# Minibinder design against a Bacillus DUF1642 domain-containing protein

Target sequence: MKPEITKEQAEAIEFLREHYDDRRILELYDEDVIGHVHDAYGHDCGSLYDLDLIDFAAALINGYEIAKSPEQKVREHYEKLAAKRRYVPGCIDEIKVYTEMDTIRRTLDMLGIEIDFVNVIREEADANGFGY

Starting binder sequence: SKKEALYKAHQARMEKGKKQSVRLVKKRLAKLEAAGGGEEAKKALLELQEKKNKKAKALIISQYKEMLKAIEEEEAAQ

Structure prediction before any mutation:
Amino acid sequence: MKPEITKEQAEAIEFLREHYDDRRILELYDEDVIGHVHDAYGHDCGSLYDLDLIDFAAALINGYEIAKSPEQKVREHYEKLAAKRRYVPGCIDEIKVYTEMDTIRRTLDMLGIEIDFVNVIREEADANGFGY
Amino acid sequence: SKKEALYKAHQARMEKGKKQSVRLVKKRLAKLEAAGGGEEAKKALLELQEKKNKKAKALIISQYKEMLKAIEEEEAAQ
């Protein structure tokens, strides 16, 4: 079983593996000190305590999947809509897809949420319009 | 100064350790109660958590002492 964990938790696991084997990592977790062993090097492993022991051990031994943020889920849905739009140009289904994409952008704007490539346009540095 | 910055960081790590300890104890007590644990089990949990808190505090203090020693050695070499 591969639990879903956050990006911070995955980074913490991989950082700890640079310094300790799995048995030692589990011992540090059990001793409630895993968040402190390398804190001086800018790595905060304390987020691992948001996982219970079983999920932590499974992530460490069996591997893990990184949970997608709500923003990533919205972006992925929007990208699927954009791809679907190309298959049905000029028909009622294209209008429905375009309307849904527009609604997503407007809803995010009303909530004050910015998602790259959905409601925020990112220009490449070599294409910058300079001062716009 | 380096020493003053280190001491402020140490105080923050001690406070972080206290907050983490409180959060973990509350979470573990809630799980024990949900599983039907009685007062004897709660007492054993609290005793175990106190031992773990002492170890965590000692680690934070040891890290501070090592870093302080490094700063003092650097300053003495100048």
């Amino acid at each position: 079983m591969k639990p879903e964990i956050t990006k911070e938790q995955a980074e913490a696991i991989e950082f700890l593996r640079e310094h300790y084997d799995d048995r030692r990592i589990l011992e540090l977790y059990d001793e409630d000190v895993i968040g402190h062993v390398h804190d001086a090097y800018g790595h905060d492993c304390g987020s691992l305590y948001d996982l219970d022991l079983i999920d932590f051990a499974a992530a460490l031994i069996n591997g893990y999947e990184i949970a997608k943020s709500p923003e990533q889920k919205v972006r992925e849905h929007y990208e699927k809509l954009a791809a679907k739009r190309r298959y049905v140009p000029g028909c009622i289904d294209e209008i429905k897809v375009y309307t849904e994409m527009d609604t997503i952008r407007r809803t995010l704007d009303m909530l004050g949420i910015e998602i790259d490539f959905v409601n925020v346009i990112r220009e490449e540095a070599d294409a910058n319009g300079f001062g716009y | 100064s380096k020493k003053e910055a280190l001491y402020k960081a140490h105080q923050a790590r001690m406070e972080k350790g206290k907050k983490q300890s409180v959060r973990l104890v509350k979470k573990r007590l809630a799980k024990l109660e949900a599983a039907g644990g009685g007062e004897e089990a709660k007492k054993a949990l609290l005793e175990l958590q106190e031992k773990k808190n002492k170890k965590a505090k000692a680690l934070i203090i040891s890290q501070y002492k090592e870093m302080l020693k490094a700063i003092e050695e650097e300053e003495a070499a100048q």

All structures and outcomes described here are computed predictions rather than measurements, and real binding may differ.

## Trial 1: Q20I and L59E

If the binder undergoes Q20I and L59E, its complex with the target is predicted to form less readily. In the starting design, Gln20 on helix 1 hydrogen-bonds to the backbone of target Asp32 and rests against target Tyr49, while Leu59 on helix 2 lies against target Val33 and Val37.

The variant has no reliable placement on the target. Isoleucine cannot make the side-chain hydrogen bond, and glutamate brings a charge to a nonpolar patch, so either could be responsible. The starting design remains the running best.

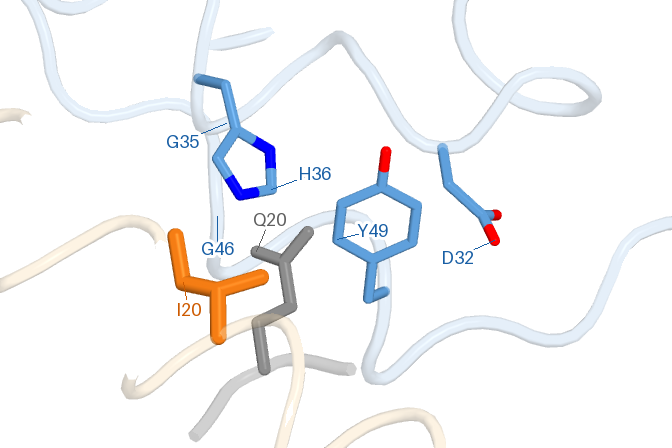
Q20I near target Asp32, His36 and Tyr49, with the old side chain in gray, the new one in orange and target residues in blue. The close-ups each come from a single predicted structure, whose polar contacts are dashed; the text goes by what most predictions agree on, which may be fewer bonds.

## Trial 2: K31R and L59P

With K31R and L59P, the predicted binding outlook is strongly negative. Binder Lys31, on helix 1, forms a salt bridge with target Asp52, and arginine keeps the charge needed for it. Proline at 59 both removes the leucine that covers the target's valines and tends to break a helix.

Proline is therefore the likelier cause, though the mutations are not tested separately and the variant's binding mode is uncertain. Neither is kept.

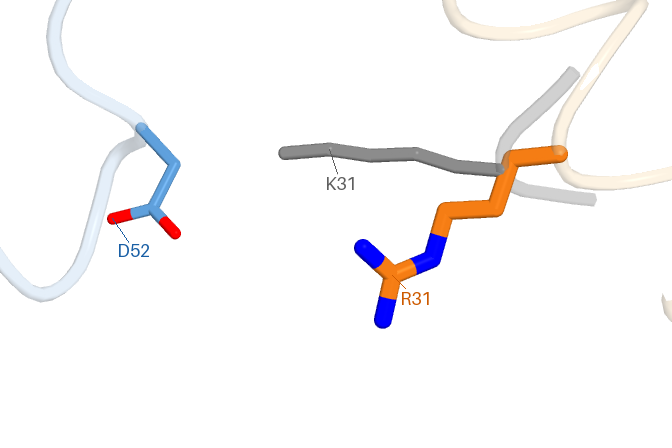
K31R beside target Asp52, with the variant overlaid on the earlier design's pose.

## Trial 3: S21G and A56V

The predicted effect of S21G and A56V on binding, judged against the running best, is a large improvement. Binder position 21, on helix 1, has no lasting contact with the target as serine or glycine. On helix 2, Ala56 only grazes target Asp32, Val33 and His36, whereas Val56 sits snugly against them.

Elsewhere, binder Gln49 gains a hydrogen bond to target Asp32, and binder Arg13 loses its salt bridge with target Asp39. The larger valine plausibly fills a gap at the interface, but a contribution from Gly21 cannot be excluded. Both mutations enter the running best.

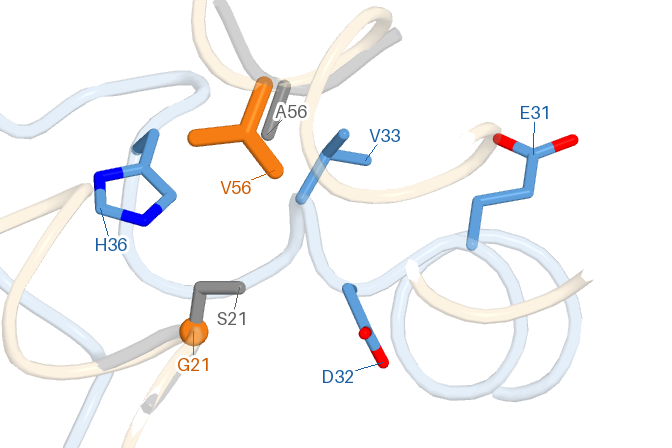
A56V and S21G, shown with target Glu31, Asp32, Val33 and His36.

## Trial 4: K55E and I60M

A binder carrying K55E and I60M is expected to form the complex far less readily. Both sites lie on helix 2, where Lys55 leans on target Glu31 and forms a salt bridge with it, and Ile60 touches target His36.

The prediction finds no dependable arrangement for the variant. Glutamate at 55 would turn an attraction into a repulsion, and flexible methionine may fit the histidine less well than isoleucine does. Both mutations are dropped.

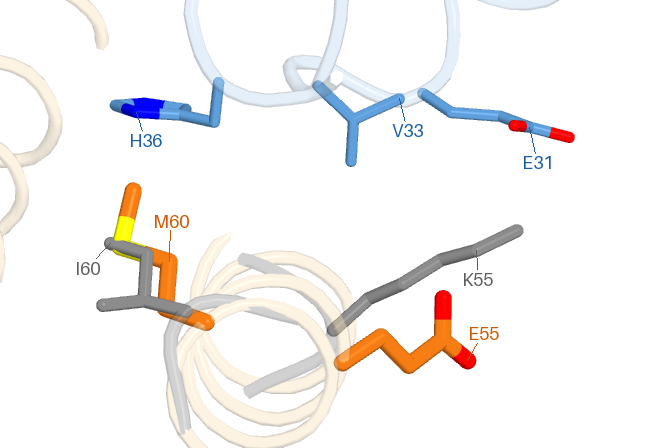
K55E and I60M near target Glu31, Val33 and His36, with the variant superimposed on the earlier pose.

## Trial 5: V25L

For V25L, the binding outlook is likely neutral. Neither valine nor leucine at this helix 1 position makes sustained contact with the target, which may be why a conservative swap matters so little. The running best keeps Val25.

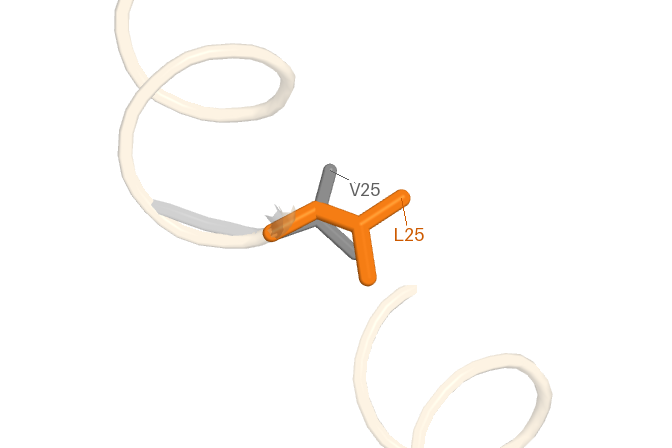
V25L, with no target residue near enough to be drawn.

## Trial 6: L59V

Judged against the running best, L59V is predicted to improve binding. Leu59 lies against target Val33, His36 and Val37, and the valine keeps those same partners. Nearby, binder Lys55 gains a contact with target Val33.

A shorter side chain that is still nonpolar may let helix 2 settle more closely against this target loop, although the contacts alone do not establish that. Val59 is carried forward.

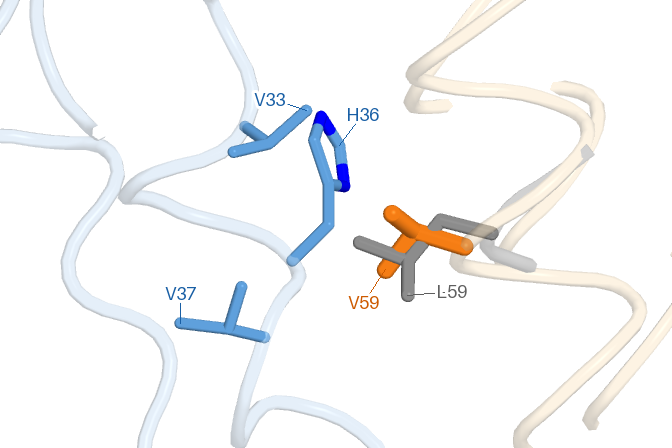
L59V against target Val33, His36 and Val37.

## Trial 7: G17L and R23K

If the binder takes on G17L and R23K, the modelled complex forms much less readily. On helix 1, Gly17 just brushes target His36, and Arg23 forms a salt bridge with target Asp50.

The variant cannot be positioned with confidence. Leucine may crowd the histidine where glycine leaves room, and lysine, though still positive, has less reach than arginine. Their effects cannot be separated, and neither is retained.

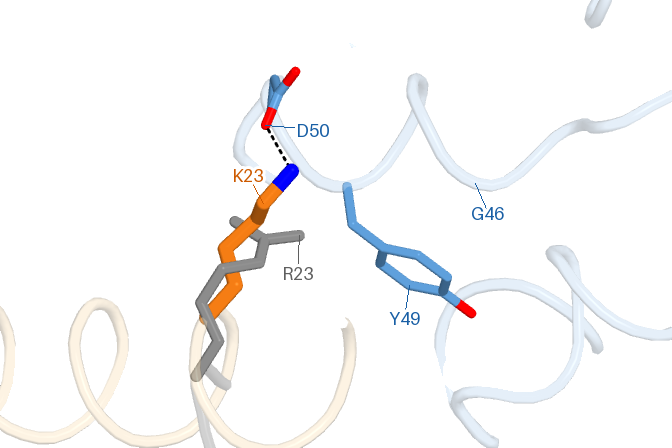
R23K near target Gly46, Tyr49 and Asp50.

## Trial 8: L24F and K55E

The computed binding outlook for L24F with K55E is strongly negative. Binder Leu24, on helix 1, nestles against target Asp32 and Tyr49. Binder Lys55 touches target Val33 as well as pairing with target Glu31.

How the variant would sit is unclear, but a phenylalanine ring may be too bulky for the leucine's place. K55E also appears in the large setback of trial 4, which fits repulsion from target Glu31, though it is accompanied by another mutation both times. The running best is unchanged.

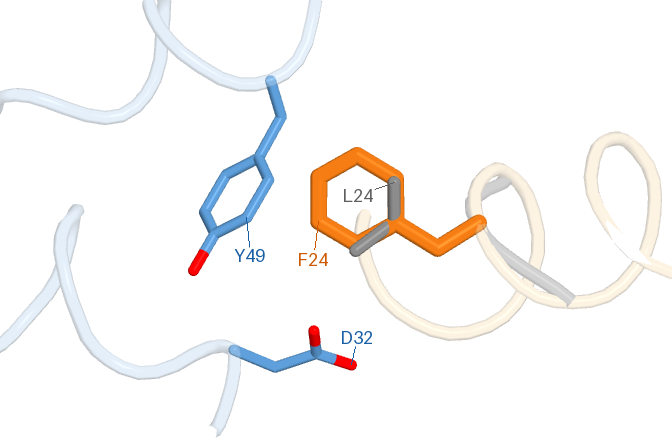
L24F beside target Asp32 and Tyr49, with the variant placed on the earlier design's pose.

## Trial 9: R13Y

The expected effect of R13Y on binding is a large reduction from the running best. Arg13, on helix 1, lies along target Asp39 and Ala40, and tyrosine keeps only the alanine contact.

The losses extend to helix 2. Binder Val59 parts from target Val37, and binder Gln63 loses both its hydrogen bond to the Val37 backbone and its contact with target Ala40. A rigid, uncharged ring may disturb how this whole target loop meets the binder. Arg13 stays.

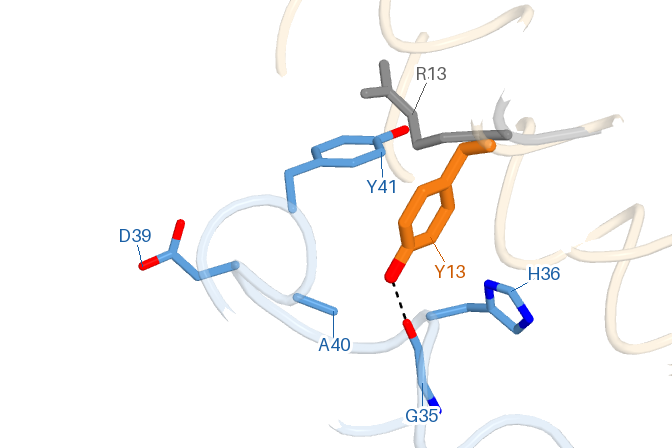
R13Y near target His36, Asp39, Ala40 and Tyr41.

## Trial 10: K16D

With K16D, the binder is predicted to join the target far less readily. Lys16, on helix 1, forms salt bridges with target Asp39 and Asp44, while aspartate holds no stable contact. Binder Arg13 and Gln63 also lose touch with target Ala40, and binder Val59 with target Val37.

A negative charge facing these aspartates probably repels them and loosens the surrounding interface. The mutation is discarded.

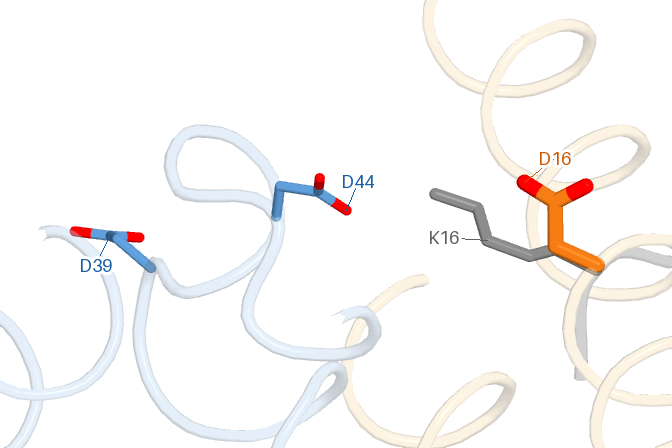
K16D opposite target Asp39 and Asp44.

## Trial 11: R13W

The binding outlook for R13W is likely negative. Tryptophan keeps the arginine's contacts with target Asp39 and Ala40, and binder Lys16 gains a hydrogen bond to the backbone of target Gly35.

The contacts thus do not explain the decline. Tryptophan and tyrosine both remove a positive charge near target Asp39, which may matter even without a salt bridge, and tryptophan's better-preserved packing could explain its milder penalty. The running best retains Arg13.

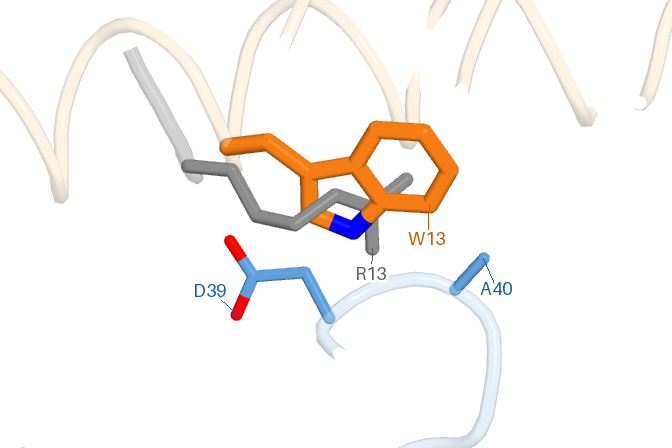
R13W against target Asp39 and Ala40.

## Trial 12: K16R

Relative to the running best, K16R is computed to reduce binding. Arginine keeps the lysine's salt bridge with target Asp39 but not the one with target Asp44. Binder Gln63 gains a hydrogen bond to the backbone of target Ala40, while binder Val59 loses contact with target Val37.

Keeping the charge costs less than reversing it with aspartate, yet shape seems to matter too. Lysine's compact tip may be better placed to reach both acids, and Lys16 stays.

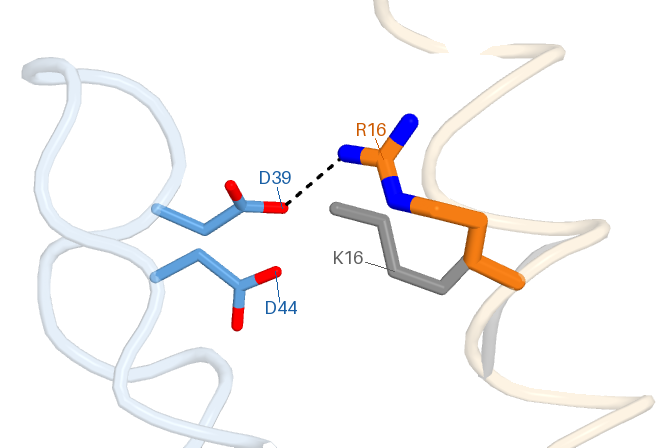
K16R facing target Asp39 and Asp44.

## Trial 13: Q20Y and V56K

If the binder undergoes Q20Y and V56K, the complex is expected to form far less readily. In the running best, Gln20 hydrogen-bonds to target His36 and the Asp32 backbone, and touches target His36 and Tyr49. From the other helix, Val56 presses on target Asp32 and His36.

No trustworthy binding mode emerges. A broad ring at 20 or a long, charged chain at 56 could each disrupt the close fit around the histidine. Neither mutation is adopted.

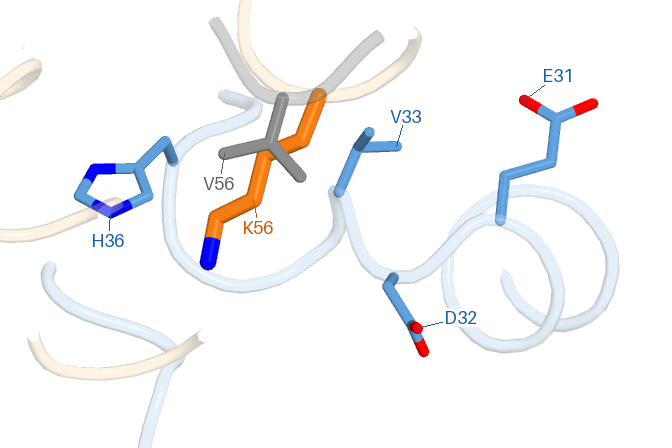
V56K near target Glu31, Asp32, Val33 and His36.

## Trial 14: Q20E and R23Q

For Q20E with R23Q, the modelled binding outlook is strongly negative. Glutamate lacks the amide with which binder Gln20 donates a hydrogen bond to the target's Asp32 backbone. Glutamine at 23 cannot reproduce the arginine's salt bridge with target Asp50.

The variant's position on the target is unresolved. Both mutations make helix 1 less positive opposite an acidic surface, a plausible cause that cannot be assigned to just one. The running best stands.

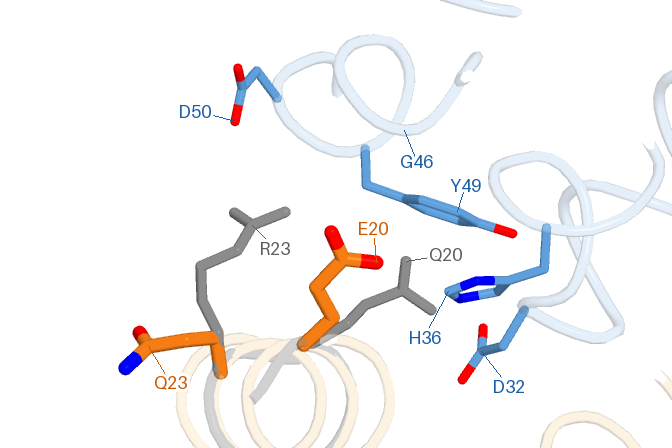
Q20E and R23Q near target Asp32, His36, Tyr49 and Asp50, with the variant overlaid on the earlier pose.

## Trial 15: Q20R

The predicted effect of Q20R on binding, judged against the running best, is an improvement. Arginine gives up the glutamine's hydrogen bond to the target's Asp32 backbone and its contact with target Tyr49. It still hydrogen-bonds to and rests on target His36, and it adds a salt bridge with target Asp44.

The new charge pair appears to outweigh the losses. Isoleucine, tyrosine and glutamate, each tried here alongside another mutation, could not supply it. Arg20 joins the running best.

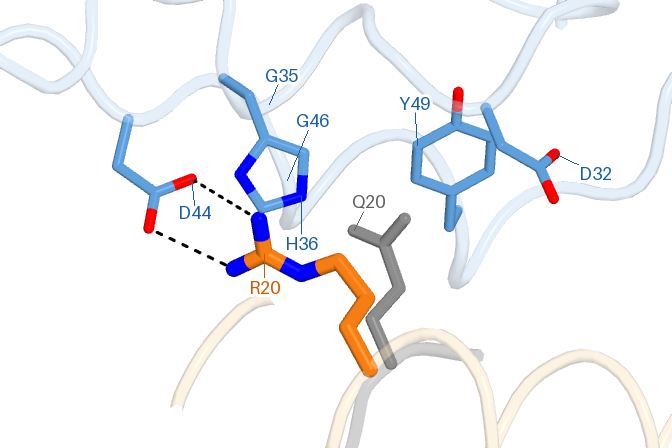
Q20R among target Asp32, His36, Asp44 and Tyr49.

## Trial 16: E66D

With E66D, the complex is predicted to form about as readily as before. Glu66, on helix 2, hydrogen-bonds to target Tyr41, which the shorter aspartate scarcely reaches. This suggests that the bond contributes little. Glu66 is retained.

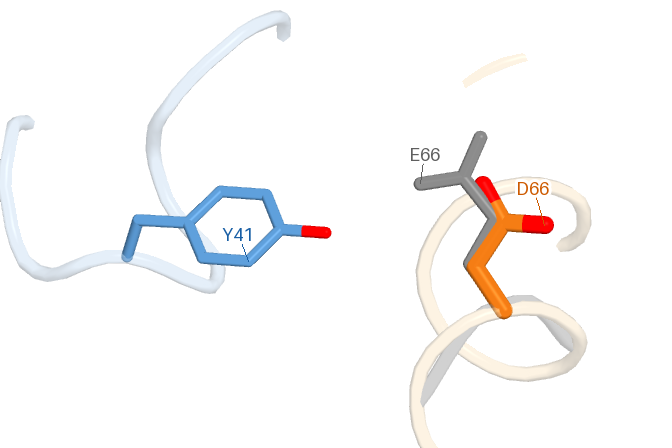
E66D beside target Tyr41.

## The resulting design

The best design overall carries Q20R, S21G, A56V and L59V. It is predicted to bind far better than the starting design, and its interface is modelled with confidence.

Final binder sequence: SKKEALYKAHQARMEKGKKRGVRLVKKRLAKLEAAGGGEEAKKALLELQEKKNKKVKAVIISQYKEMLKAIEEEEAAQ

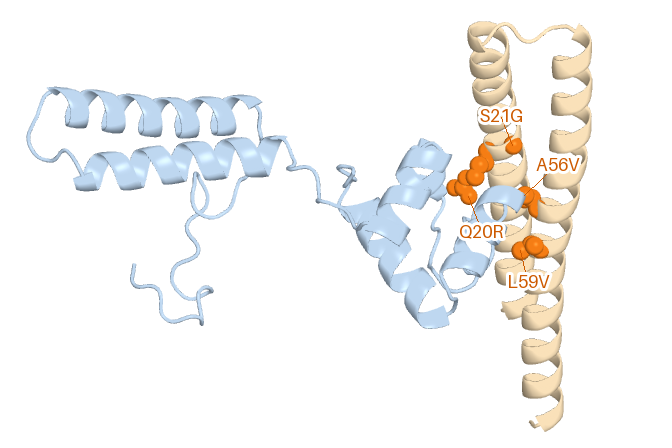
The whole final complex, with the target in pale blue, the binder in pale orange and side chains that differ from the start as orange spheres.

## What this target wants from a binder

The predictions favor positive side chains facing the target's acidic residues. The clearest cases are binder Lys16, which reaches target Asp39 and Asp44, and binder Arg20, which links target His36 and Asp44. Arginine also outperforms aromatic rings at binder position 13. Binder Arg28, Lys31, Lys52 and Lys55 pair with target Asp32, Asp52, Asp30 and Glu31 respectively, though their individual contributions are untested.

Against the target loop from Asp32 to Val37, the predictions favor compact nonpolar side chains, with valine at binder positions 56 and 59 and Ile60 alongside. Binder Gln63 hydrogen-bonds to that loop's backbone, and binder Leu24 covers target Asp32 and Tyr49. Binder positions 25 and 66 tolerate the conservative swaps tried.

The predictions disfavor an acid at binder position 16, and even arginine falls short of lysine there. Evidence from paired mutations also cautions, less firmly, against acids at 20, 55 and 59, proline at 59, replacing Arg23, and larger side chains at 17, 24 and 56.